A glutamate on a helix, beside the exposed edge of a β-strand, marks the binding site on this target, a BON domain-containing protein from an Armatimonadota bacterium.

Target sequence: MRVGCDIRSHDEQDPLSPSGDALVRQRVYDAIDAEEMLRDASIEASVTDGVALLRGEVATETQRSRIEAVVSQVEGVTGIQNEIRIRQ

Starting 90-residue minibinder: MEEIIALVRRIQARFDDAGYPFNEAFFRRAYRTMPNFSAPAKMRRDGRMAVVMFRMDDGRMDVNVIGDPELAREIMASPEYQEIRRILRQ

The predicted pose of the binder on its target:
Amino acid sequence: MRVGCDIRSHDEQDPLSPSGDALVRQRVYDAIDAEEMLRDASIEASVTDGVALLRGEVATETQRSRIEAVVSQVEGVTGIQNEIRIRQ
Amino acid sequence: MEEIIALVRRIQARFDDAGYPFNEAFFRRAYRTMPNFSAPAKMRRDGRMAVVMFRMDDGRMDVNVIGDPELAREIMASPEYQEIRRILRQ
């Protein structure tokens, strides 16, 4: 079993999050990880009530568009706020 | 804006057999406040998936259909989808 996540500080816990948002967030990461063209992307996702907030950087507009297409198809995602920047 | 939401409801009623919700509250808020967002209206028909995707890119909204090519063609041919495109061209 591979462990991919760091230990979080106790200040970052959110025990009151709807259980669906945490599951959707993991699905978002899994979907991005499955895309070979996104392997160099550095993307953070958070999910609230099905809305995915995406932050980070990609090299091209094509990659940014691909992330939106991939995330839009994730079960439980009902909106995407895109704060991804194109790397200079 | 309410015209587009009503058309989305009609598209999902025609093409979706899974009961996917469209997040209308997010769409209304994002349209008013966010320069970059996407709002998916999802459909599943006979195991095929498609999404009518609204995308705001630096203040300009467009719409696409992504997913299964056959289902996407049916959605794009619908009068409801064509009316959405007409509204967004204005």

All structures and binding effects here are computed, and none has been checked by experiment.

That glutamate, Glu68, meets binder Ser38 and Arg55, while the backbones of binder Asn36 and Ser38 pair with the target strand at Asn82 and Ile80. Each mutant is made from, and compared with, the incumbent, the best design so far. All mutations are in the binder.

Ser38Tyr, in the first strand, lowers predicted affinity. Tyrosine keeps serine's hydrogen bonds to target Glu68 and the Ile80 backbone, and adds packing against Glu68 and Asn82. These contacts do not explain the loss, though the ring may be too bulky for the space.

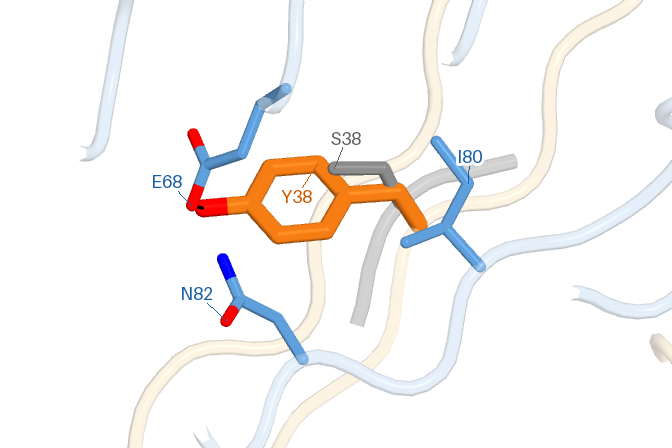
Ser38Tyr, with the old side chain in gray, the new one in orange, and target Glu68, Ile80 and Asn82 in blue. The close-ups each come from a single predicted structure, whose polar contacts are dashed; only those that persist from model to model count as bonds in the text.

Pro40Tyr, further along that strand, is predicted to weaken binding greatly. Proline rests against target Ser72 and Thr78; tyrosine also reaches Gly79 and Ile80 and makes a backbone hydrogen bond with Thr78. However, binder Asn23, Ser38 and Met53 lose their packing, suggesting that the ring fits at its neighbors' expense.

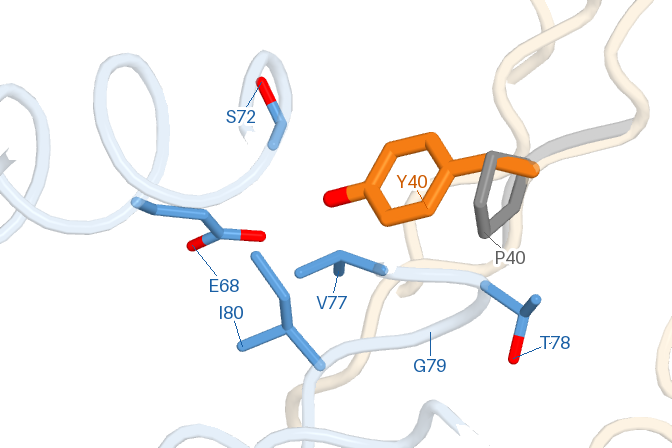
Pro40Tyr, with the old binder laid onto the new pose, beside target Glu68, Ser72, Thr78 and Ile80.

Ile66Arg, in the third strand, leaves predicted affinity about the same and is not kept. Isoleucine lies against target Ala69 and Gln73, whereas arginine finds no lasting partner, so that packing seems to contribute little.

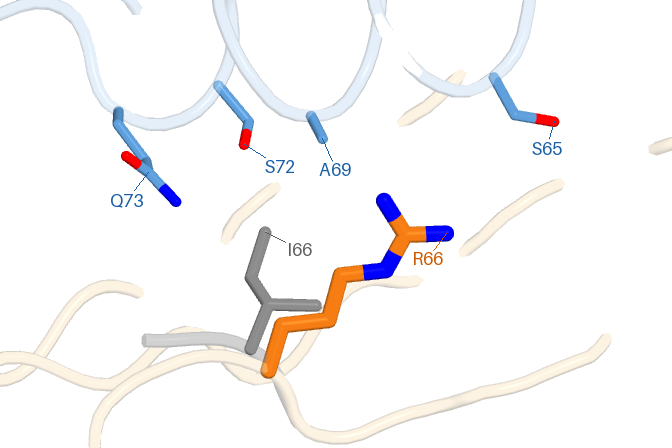
Ile66Arg near target Ser65, Ala69, Ser72 and Gln73.

Met61Leu, also in the third strand, increases predicted affinity, and this mutant becomes the incumbent. Neither side chain stays in contact with the target, but binder Asn36 gains packing against target Asn82. Leucine, being less flexible, may help indirectly by settling the binder's fold.

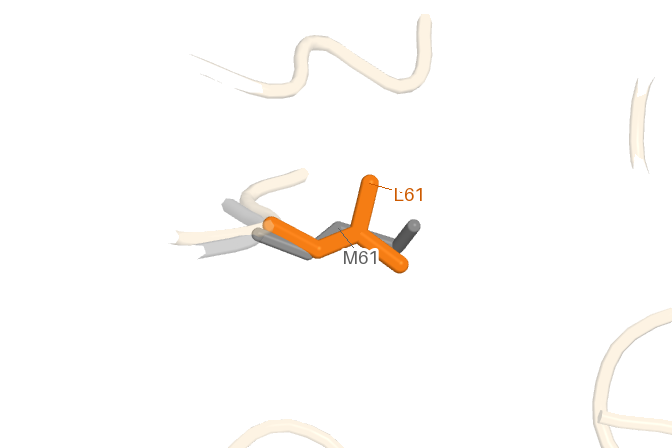
Met61Leu, with no target residue close enough to draw.

With Thr33Lys, in the second helix, the design is less likely to bind, by the model. Neither residue engages the target steadily, yet the packing of binder Asn36 against target Asn82 disappears. The lysine may disturb the loop leading into the first strand.

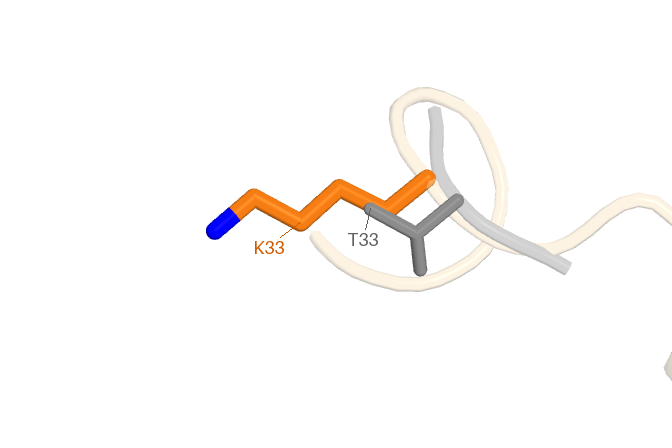
Thr33Lys, with no target residue within drawing range.

Met43Ile, in the first strand, is predicted to be harmless but brings no gain, so the incumbent stays. The position has no stable target contact before or after. Neighboring binder Lys42 loses its hydrogen bond to the backbone of target Ser72, apparently at little cost.

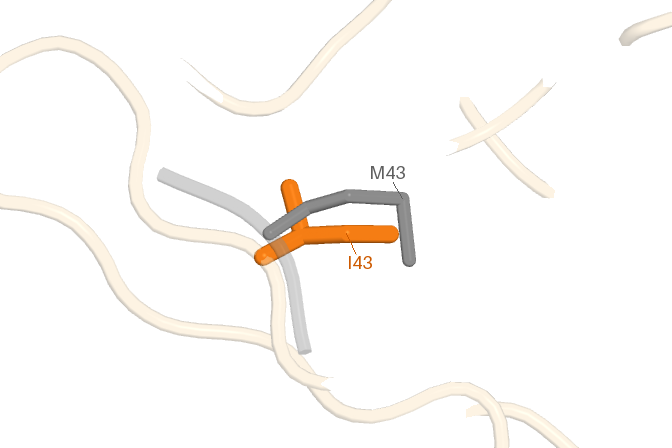
Met43Ile, with no target residue near enough to show.

Predicted affinity decreases with Met34Thr, in the loop before the first strand. Both residues lean on target Gln81, so the contacts offer no clear cause. Short, polar threonine may cover the glutamine less well than methionine's long side chain.

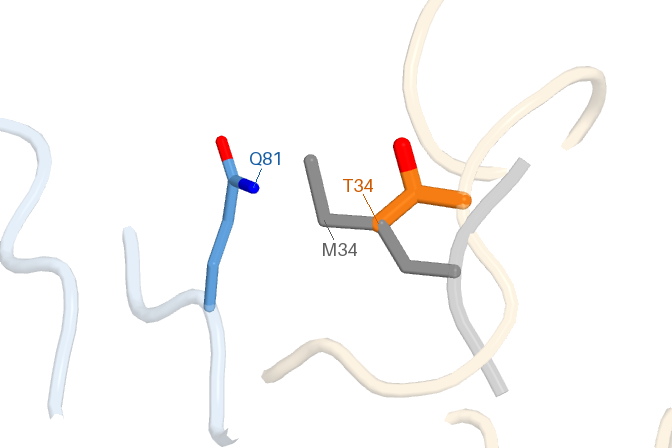
Met34Thr beside target Gln81.

Ile66Ala makes little difference to predicted affinity and is not carried forward. Alanine gives up the contact with target Gln73. Together with the arginine mutant, this suggests that position 66 touches the target without doing much to hold it.

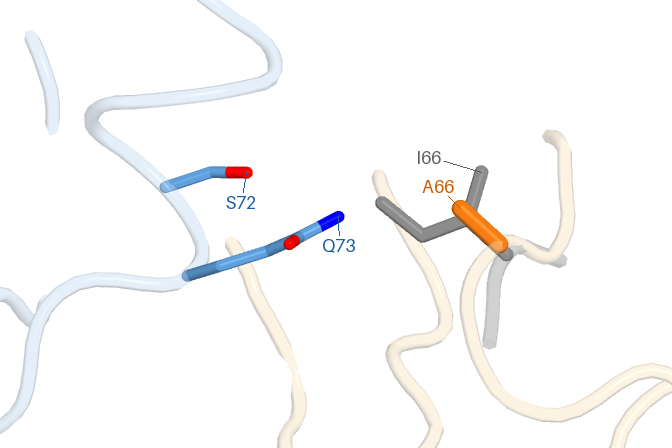
Ile66Ala near target Ser72 and Gln73.

Asn23Glu, in the loop before the second helix, is predicted to be very harmful. Asparagine hydrogen-bonds to target Thr78 and nestles against it. The mutant cannot be placed reliably on the target, so its contacts are unknown. Glutamate is longer and its side chain cannot donate a hydrogen bond, either of which might matter.

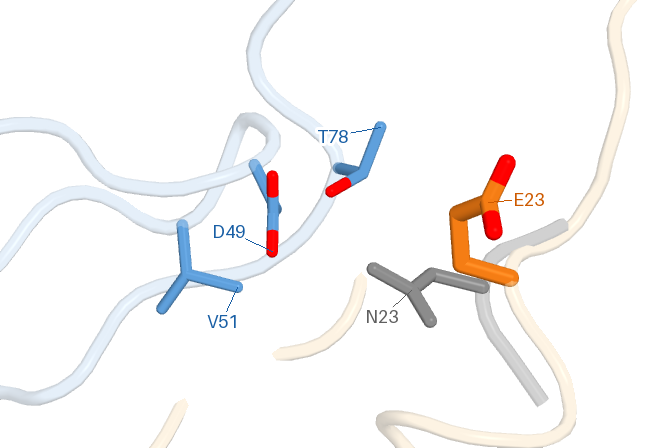
Asn23Glu with target Asp49, Val51 and Thr78.

Arg55Lys, in the second strand, is predicted to weaken binding. Arginine forms salt bridges with target Glu61 and Glu68, hydrogen-bonds to Ser65, and lies against Ser65 and Glu68. Lysine retains only the Glu68 bridge. Since the charge is unchanged, the likely difference is arginine's broad guanidinium group, which can span partners along a helix.

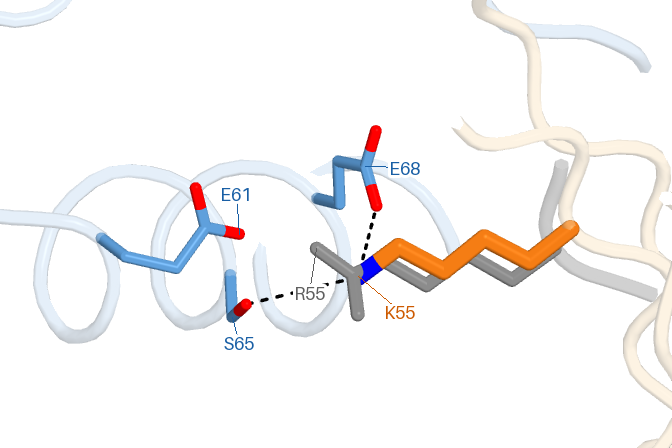
Arg55Lys facing target Glu61, Ser65 and Glu68.

For Asn23Ser, predicted affinity is far lower. Serine only grazes target Thr78, and the hydrogen bond is gone. Further away, binder Phe26 comes off target Ile80, and binder Asn36 loses its backbone pairing and packing with Asn82. With both a longer and a shorter replacement faring badly, asparagine's particular reach and amide group appear to matter.

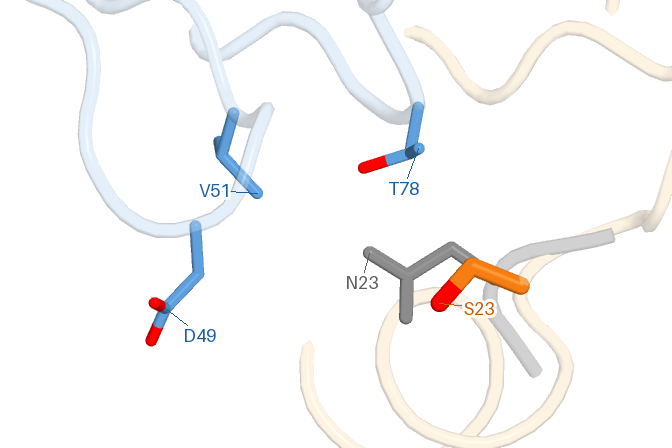
Asn23Ser with target Asp49, Val51 and Thr78.

Asp57Phe, in the second strand, is predicted to be neutral and is not adopted. Aspartate forms a salt bridge with target Arg64 but sits near the like charge of Glu61; phenylalanine packs against both. The new packing and the relief of repulsion may offset the lost attraction.

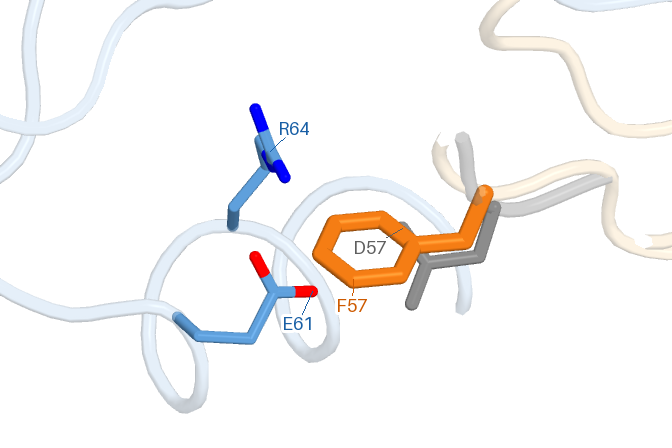
Asp57Phe beside target Glu61 and Arg64.

Met53Leu, on the same strand, is predicted to strengthen binding and joins Met61Leu in the incumbent. Methionine by this stage only brushes target Glu68, Ala69 and Ser72, whereas leucine sits against Ser72. Binder Tyr20 also gains packing against target Glu75. The compact, branched side chain probably seats the sheet better on the target helix.

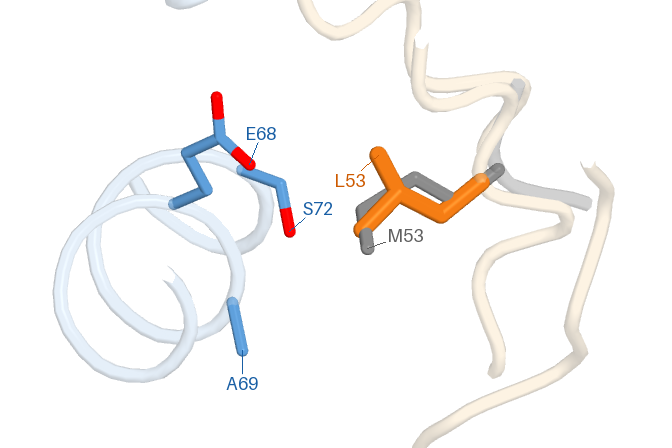
Met53Leu facing target Glu68, Ala69 and Ser72.

Ser38Lys sharply decreases predicted affinity. Lysine trades serine's hydrogen bond to target Glu68 for a salt bridge and keeps the Ile80 backbone pairing, but the binder shifts. Its Tyr20 and Asn23 pick up contacts with target Gly76 and Asp49, respectively, while its Pro40 and Leu53 leave Ser72 and its Arg55 loses Glu61. As with tyrosine, the likely problem is size, which a complementary charge does not overcome.

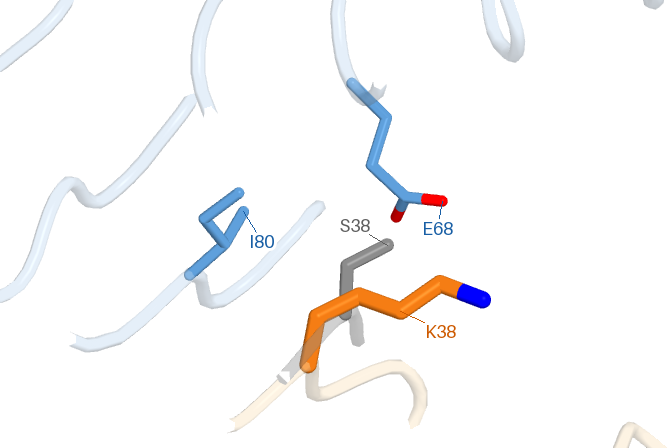
Ser38Lys beside target Glu68 and Ile80.

Tyr20Lys, in the loop that carries Asn23, makes the design much less likely to bind, by the model. A salt bridge with target Glu75 replaces tyrosine's hydrogen bond and packing there. Binder Leu53 loses target Ser72, and binder Arg55 loses its bridge to Glu61, though it also escapes the like charge of Arg64. The ring may help position the wider interface.

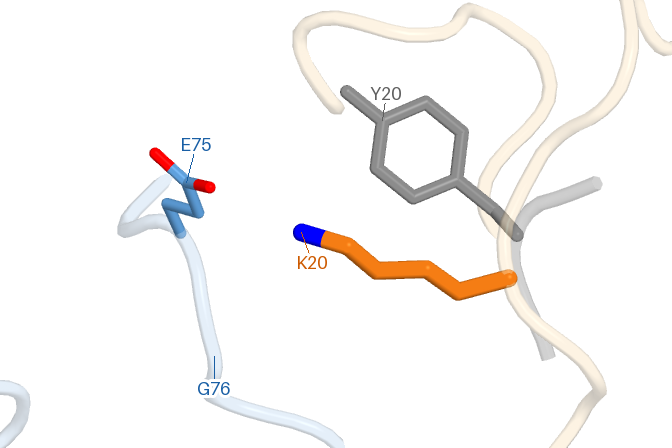
Tyr20Lys near target Glu75 and Gly76.

Phe37Tyr, in the first strand, is predicted to be very harmful. Both rings make only glancing contact with target Glu68, Ile80 and Asn82, and tyrosine also skims Gln81, which leaves the loss unexplained. The added hydroxyl may be poorly tolerated in nonpolar surroundings.

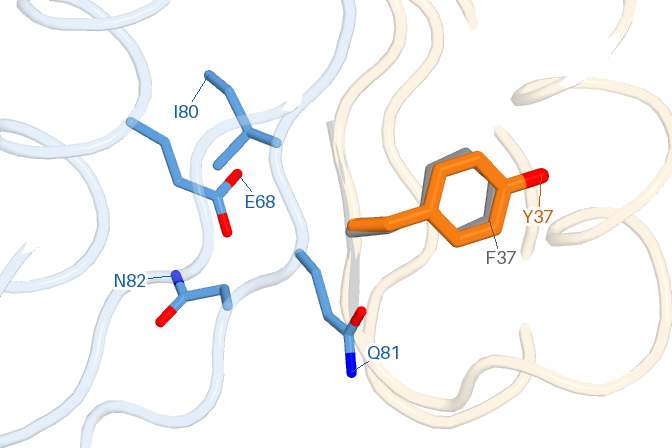
Phe37Tyr with target Glu68, Ile80, Gln81 and Asn82.

With Tyr20Phe, predicted affinity is essentially unchanged, and the incumbent stands. Without the hydroxyl, the residue no longer hydrogen-bonds to target Glu75 or stays against it. Set beside the lysine mutant, this suggests that the aromatic ring matters more than the Glu75 contact, perhaps because it shapes the binder's loop.

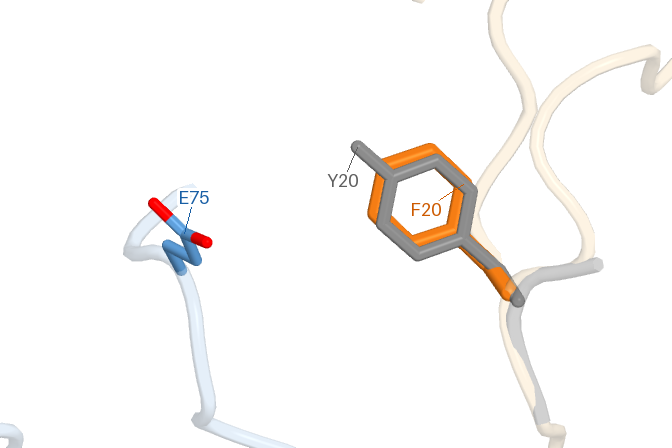
Tyr20Phe near target Glu75.

The best design overall carries Met53Leu and Met61Leu. Its predicted affinity is far higher than that of the starting design, and its interface is modeled with confidence.

Final sequence: MEEIIALVRRIQARFDDAGYPFNEAFFRRAYRTMPNFSAPAKMRRDGRMAVVLFRMDDGRLDVNVIGDPELAREIMASPEYQEIRRILRQ

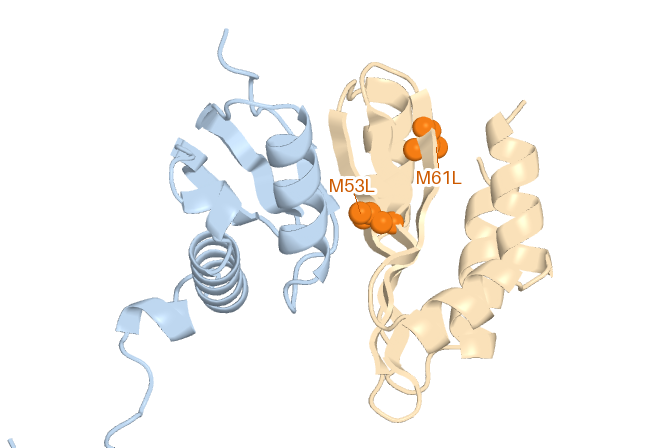
The final complex, with the target in pale blue, the binder in pale orange, and the Met53Leu and Met61Leu side chains as orange spheres.

Against this target, the predictions favor a binder that pairs with the exposed strand and lies closely against the adjacent helix. Binder positions 36 and 38 supply the backbone pairing, with a small serine preferred at 38 to meet target Glu68. Compact Pro40 and Leu53 cover target Ser72, the Asn23 amide holds target Thr78, and Arg55 spans target Glu61 and Glu68. Binder Phe26 covers target Val51, Gly79 and Ile80, though no mutant tests it. Around this core, the model prefers an aromatic ring at binder position 20, threonine at 33, methionine at 34, phenylalanine at 37 and leucine at 61, while 43, 57 and 66 tolerate the replacements tried.

The predictions argue against large side chains at 38 and 40, glutamate or serine at 23, a hydroxyl on the ring at 37, and lysine at 20, 33 or 55. They also disfavor a new salt bridge or extra packing when it comes with the loss of close fit elsewhere in the interface.